# Shaping a nanobody against the toxin Doc

The target is the toxin Doc from Actinomycetes, or possibly one domain of it. Its site combines helices bearing hydrophobic, aromatic and charged side chains with an adjoining loop.

Target sequence: MHYLTLPQLLNLAERLGAAEVRDYGLLDSALARPQSSVFGQDAYPDVWQKAAALMESLARNHALVDGNKRLSWYATWVFLHLNGHPLDADFDVDEAEAFVLDVCQGALDVPKIAAQLPRFAR

The binder is a 120-residue nanobody, numbered sequentially rather than by an antibody scheme.

Starting sequence: EVQLVESGGGLVQAGGSLRLSCAASGFTISNLDATWYRQAPGKEREWVAAILFIDLKVYADSVKGRFTISRDNSKNTVYLQMNSLKPEDTAVYYCNVATLGLGGRRISYWGQGTQVTVSS

All structures and binding changes here are computed, not measured. Each step mutates the best design so far and is compared with it. Mutated residues belong to the binder, and the residues they touch belong to the target.

## Step 1: V58R and S108R

Val58 in CDR2 packs against His81 and Leu82, while Ser108 in CDR3 hydrogen-bonds to Asp90 and the Ala89 backbone. Is predicted binding lower or higher after these mutations?

Result: Much lower. Arg108 gains a salt bridge with Asp90, but Arg58 loses His81, and binder Trp110 loses its hydrogen bond to Asp90. Either mutation could be responsible, and both are dropped.

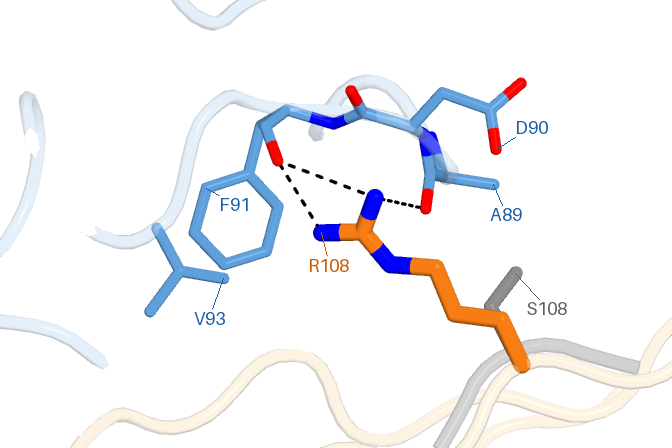
S108R beside target Ala89, Asp90 and Phe91, with the old side chain gray, the new one orange and target residues blue. Here and below, any dashes link polar atoms that lie close in one sampled model; the description keeps to bonds found in a majority of the models.

## Step 2: L102S

Leu102 in CDR3 nestles among Trp73, Phe91, Ala96, Glu97 and Val100. What impact does L102S have on predicted binding strength?

Result: It decreases sharply. Serine reaches only Trp73, and the binder loses hydrogen bonds to target Tyr74 and Asp90. A small polar side chain probably leaves this largely hydrophobic pocket unfilled, so leucine stays.

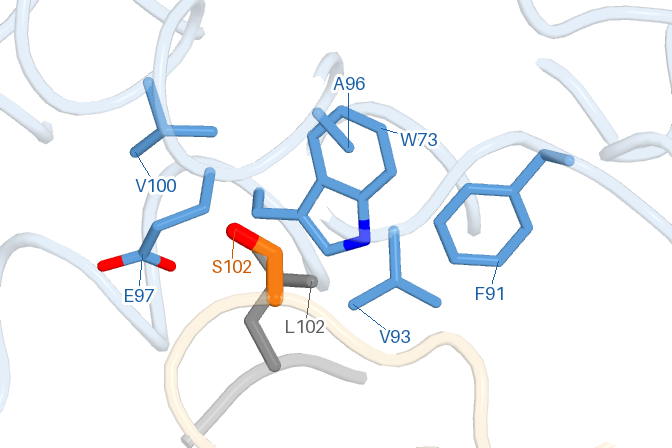
L102S with target Trp73, Phe91, Ala96, Glu97 and Val100.

## Step 3: L56W and V58T

In CDR2, Leu56 rests on Leu82, and Val58 on both His81 and Leu82. What is the expected affinity change for this variant?

Result: A decrease. Trp56 additionally reaches Leu4, Gln8 and Val78, and Thr58 keeps valine's partners. The contacts do not explain the decline, and neither mutation is kept.

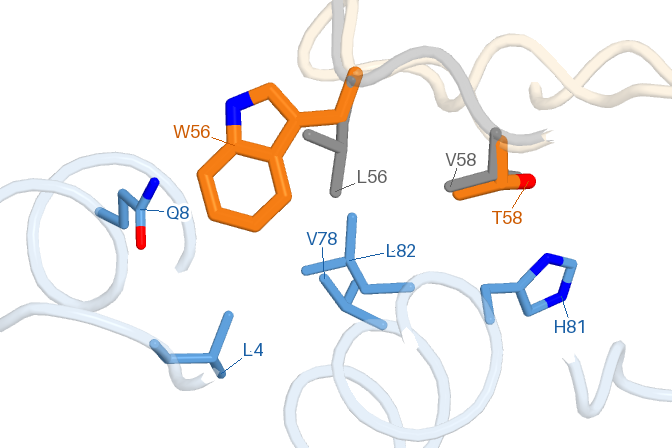
L56W and V58T with target Leu4, Gln8, Val78, His81 and Leu82.

## Step 4: F53I

Phe53 in CDR2 lies against Leu12, Arg15, Leu16 and Tyr74, with a backbone hydrogen bond to Arg15. Is F53I good or bad for predicted binding?

Result: Good, and F53I is carried forward. Isoleucine keeps the hydrogen bond and the packing on Arg15 and Tyr74, while binder Ile54 gains target Asn11. Although it loses both leucines, the smaller side chain may let the loop settle more comfortably.

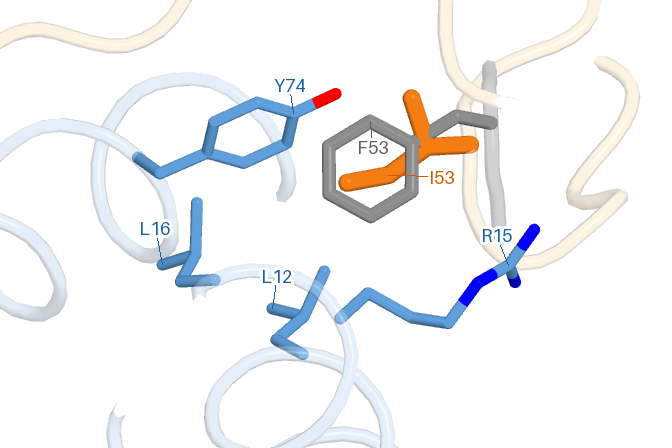
F53I with target Leu12, Arg15, Leu16 and Tyr74.

## Step 5: A98M

Ala98 in CDR3 only grazes Ala89. Does A98M leave predicted binding lower or higher?

Result: Lower, so it is set aside. Methionine packs against Leu87 and Ala89, but binder Tyr37 loses Ala89, and binder Ser108 and Trp110 lose their hydrogen bonds to Asp90. The added bulk seems to disturb its neighbours' hold on the target loop.

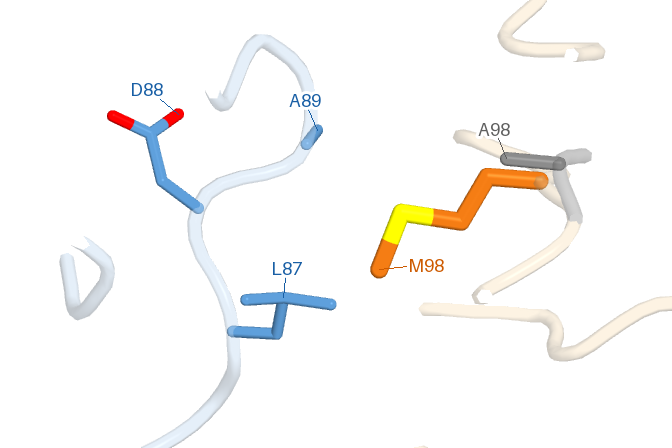
A98M with target Leu87, Asp88 and Ala89.

## Step 6: N31R

Asn31 in CDR1 hydrogen-bonds to Arg15. How does N31R affect predicted binding strength?

Result: It is essentially unaffected, and asparagine stays. Arg31 merely brushes Arg15, as might be expected of two positive side chains. The lost hydrogen bond apparently contributes little.

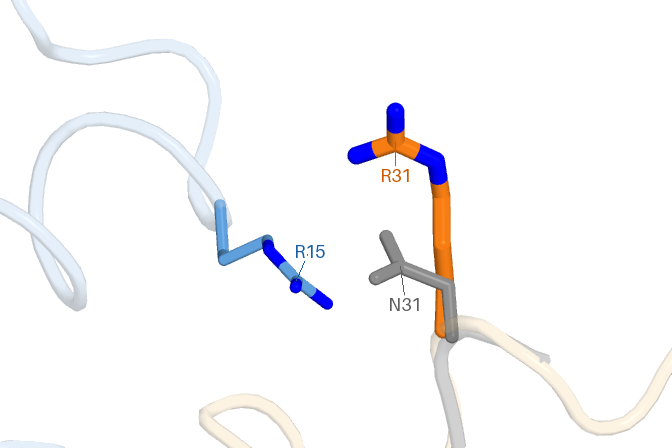
N31R with target Arg15.

## Step 7: A50S

Ala50 in CDR2 makes only faint contact with His81. What affinity change is expected for A50S?

Result: None to speak of, and alanine stays. Serine touches His81 just as lightly, probably because it is nearly the same size.

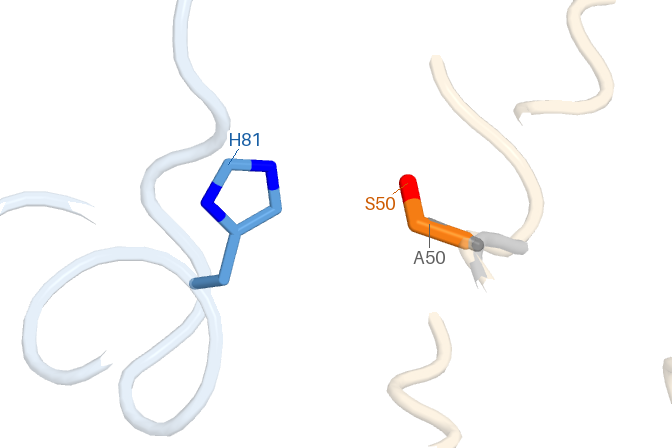
A50S with target His81.

## Step 8: A98M and R105P

In CDR3, Ala98 skims Ala89, and Arg105 has no lasting contact with the target. Is this pair good or bad for predicted binding?

Result: Bad, and both are dropped. Met98 reaches Leu87 and Ala89, while Pro105 stays clear of the target. The Tyr37 contact with target Ala89 and the Ser108 bond to target Asp90 disappear as in step 5, suggesting the same disturbance.

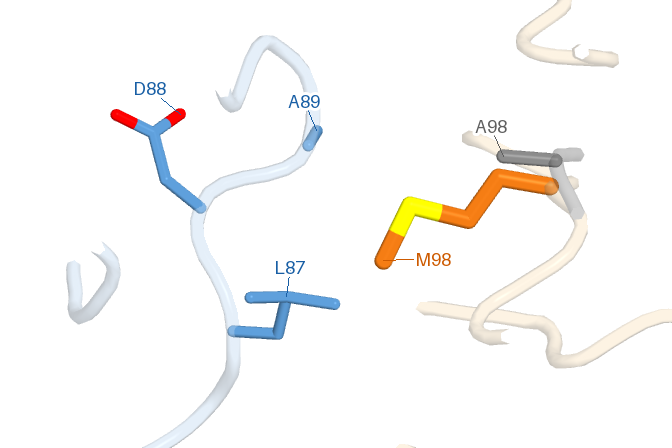
A98M with target Leu87, Asp88 and Ala89.

## Step 9: I54E and R106Y

Ile54 in CDR2 packs against Asn11 and Leu12. Arg106 in CDR3 lies on Phe91 and Val93 and hydrogen-bonds to the Ala89 backbone. Is predicted binding lower or higher with both replaced?

Result: Far lower, so both are discarded. Glu54 scarcely reaches Asn11, Tyr106 keeps the packing without the hydrogen bond, and the whole binder shifts. Placing a charge beside target Leu12 and losing the backbone bond are both plausible costs, but they cannot be separated here.

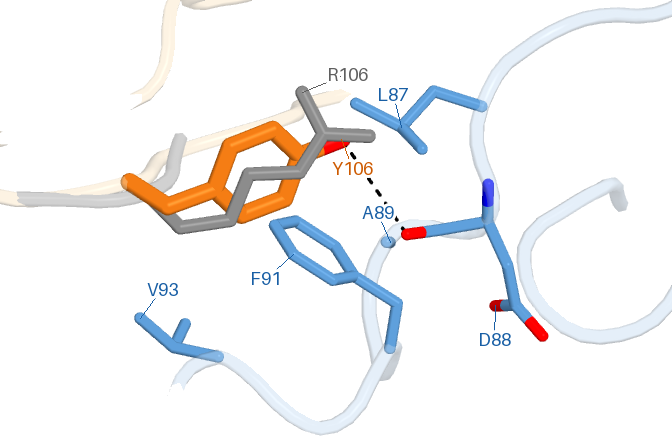
R106Y with target Ala89, Phe91 and Val93, the old binder laid onto the new pose.

## Step 10: L52M

Leu52 in CDR2 sits against Val78 and His81. What does L52M do to predicted binding strength?

Result: It is about the same, and leucine stays. Methionine keeps both partners and adds Tyr74, to which the backbone of binder Ile53 now hydrogen-bonds. Either hydrophobic side chain seems adequate here.

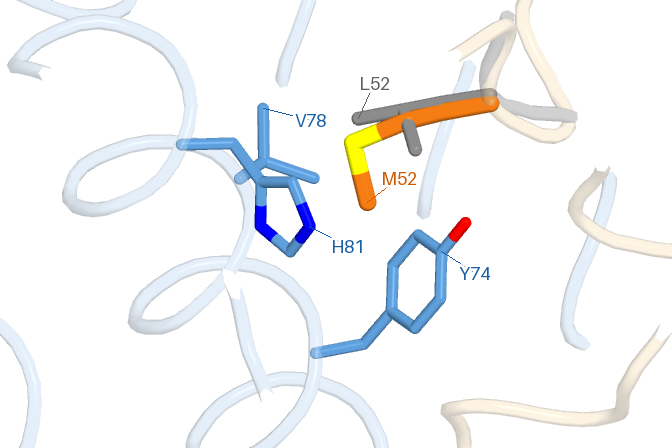
L52M with target Tyr74, Val78 and His81.

## Step 11: D33N

Asp33 in CDR1 hydrogen-bonds to Tyr74. What is the expected affinity change for D33N?

Result: A decrease, so aspartate stays. Asparagine loses that bond and only brushes His81. New contacts, including a salt bridge from binder Asp55 to target Arg15, do not compensate. The carboxylate may suit the tyrosine hydroxyl, or the nearby positive charge, better than an amide does.

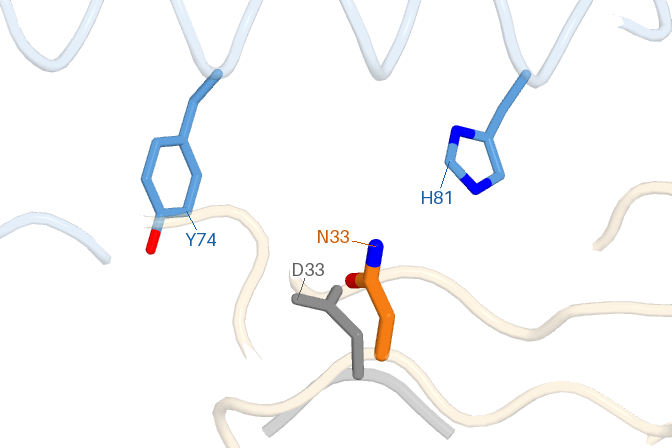
D33N with target Tyr74 and His81.

## Step 12: L102W and S108G

Leu102 fills the pocket beside Trp73 and Phe91, and Ser108 hydrogen-bonds to Ala89 and Asp90. Are these CDR3 mutations good or bad for predicted binding?

Result: Bad, and neither is kept. Trp102 gains Lys69, Arg70 and Val93 but loses Phe91 and Ala96, while Gly108 loses touch with the target. An oversized ring, the missing hydrogen bonds, or both could be the cause.

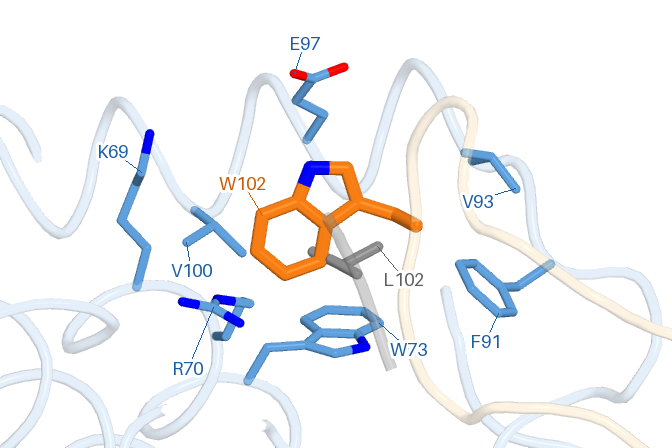
L102W with target Lys69, Arg70, Trp73, Phe91, Val93, Glu97 and Val100.

## Step 13: A50L

Ala50 lies just within reach of His81. Is predicted binding lower or higher after A50L?

Result: Much lower, and it is dropped. Leucine packs against His81, but binder Leu52 loses that residue, and binder Tyr37 and Trp110 lose Ala89. The larger side chain probably wedges the surfaces apart.

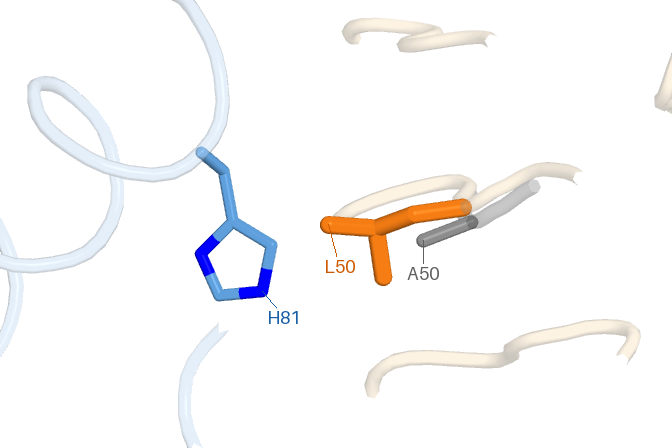
A50L with target His81.

## Step 14: A50Q

The binder again starts with Ala50 lightly touching His81. What impact does A50Q have on predicted binding strength?

Result: It falls steeply, so alanine stays. Glutamine both packs against His81 and hydrogen-bonds to it, so the contacts alone do not explain the loss. With serine tolerated and leucine disfavored, size is the likeliest problem.

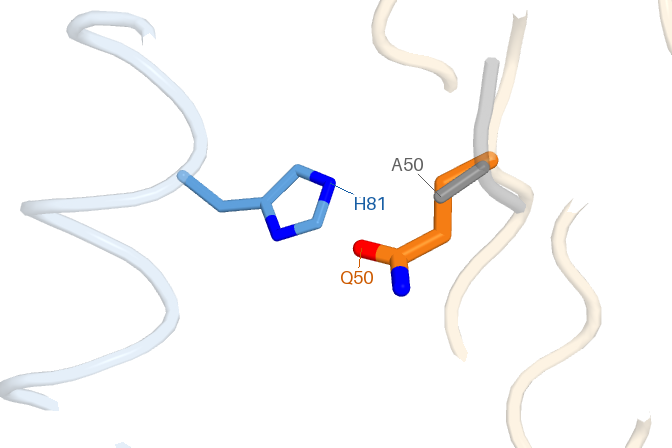
A50Q with target His81.

## Step 15: T99N

Thr99 in CDR3 only skims Phe91. What affinity change is expected for T99N?

Result: An increase, and T99N joins F53I. Asparagine merely grazes Tyr74, but binder Arg45 and Asp55 form salt bridges with target Asp90 and Arg15, respectively. Meanwhile, binder Leu102 loses Phe91 and Ala96, and binder Asp33 loses its bond to Tyr74, so that bond is not indispensable. The benefit is probably indirect, through a resettling of the interface.

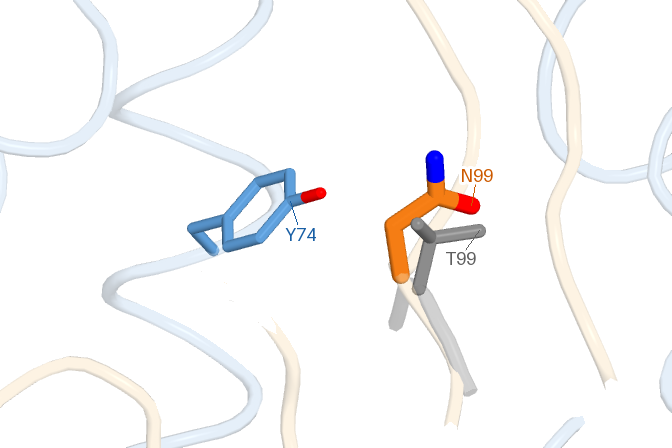
T99N with target Tyr74.

## Step 16: L52Q and G103E

Leu52 in CDR2 packs against Val78 and His81, while Gly103 in CDR3 just reaches Arg70. Is this pair good or bad for predicted binding?

Result: Bad, and both are dropped. Glu103 forms salt bridges with Lys69 and Arg70, while Gln52 loses His81. A polar group beside target Val78, or the loss of glycine's flexibility, may outweigh the new charge pairs.

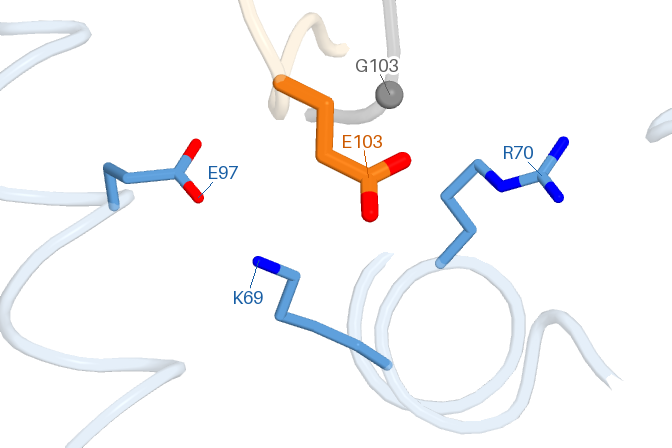
G103E with target Lys69, Arg70 and Glu97.

## Step 17: A98M and S108N

In the best design so far, Ala98 has no stable target contact and Ser108 only brushes Ala89. Is predicted binding lower or higher after these CDR3 mutations?

Result: Higher, and both are kept. Met98 packs against Leu87 and Ala89, and Asn108 hydrogen-bonds to Asp90 and the Ala89 backbone. Asparagine may supply the link to Asp90 that serine lost beside methionine in steps 5 and 8. However, T99N is also present now, and S108N is never tested alone, so neither mutation can take sole credit.

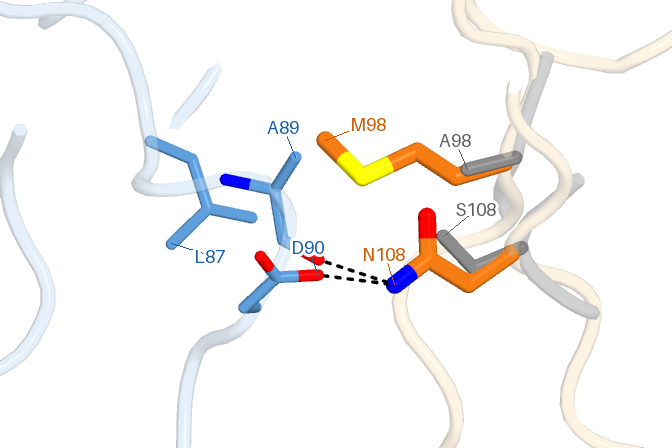
S108N and A98M with target Leu87, Ala89 and Asp90.

## What this target wants from a binder

The best design overall carries F53I, A98M, T99N and S108N. It is predicted to bind far better than the starting design, with a confidently modelled interface.

Final sequence: EVQLVESGGGLVQAGGSLRLSCAASGFTISNLDATWYRQAPGKEREWVAAILIIDLKVYADSVKGRFTISRDNSKNTVYLQMNSLKPEDTAVYYCNVMNLGLGGRRINYWGQGTQVTVSS

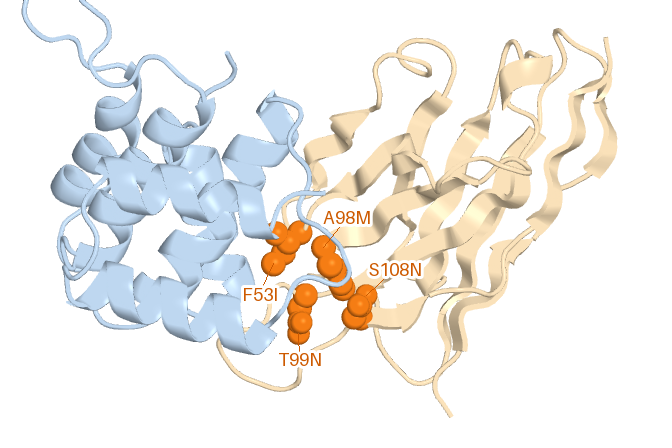
The whole final complex, with the target pale blue, the binder pale orange and side chains that differ from the start shown as orange spheres.

Along the target helices bearing Leu12, Tyr74, Val78 and Leu82, the predictions favor medium-sized hydrophobic side chains in CDR2: leucine or methionine at 52, isoleucine at 53 and 54, and the original Leu56 and Val58. Binder Asp55 pairs with target Arg15, and aspartate is preferred to asparagine at binder position 33.

In CDR3, Leu100 and Leu102 cover the surface around target Trp73, and asparagine is favored over threonine at 99. On the target loop, the predictions favor Met98 against Leu87 and Ala89 when Asn99 and Asn108 accompany it. Binder Arg106 and Asn108 hydrogen-bond to the Ala89 backbone, and Asn108 also bonds to Asp90.

The predictions argue against side chains much larger than alanine or serine at binder position 50, and against a small polar residue at 102. They also caution against counting on extra contacts, since variants with added tryptophans or salt bridges often fare worse. What they favor is a close fit that preserves the neighbouring interactions.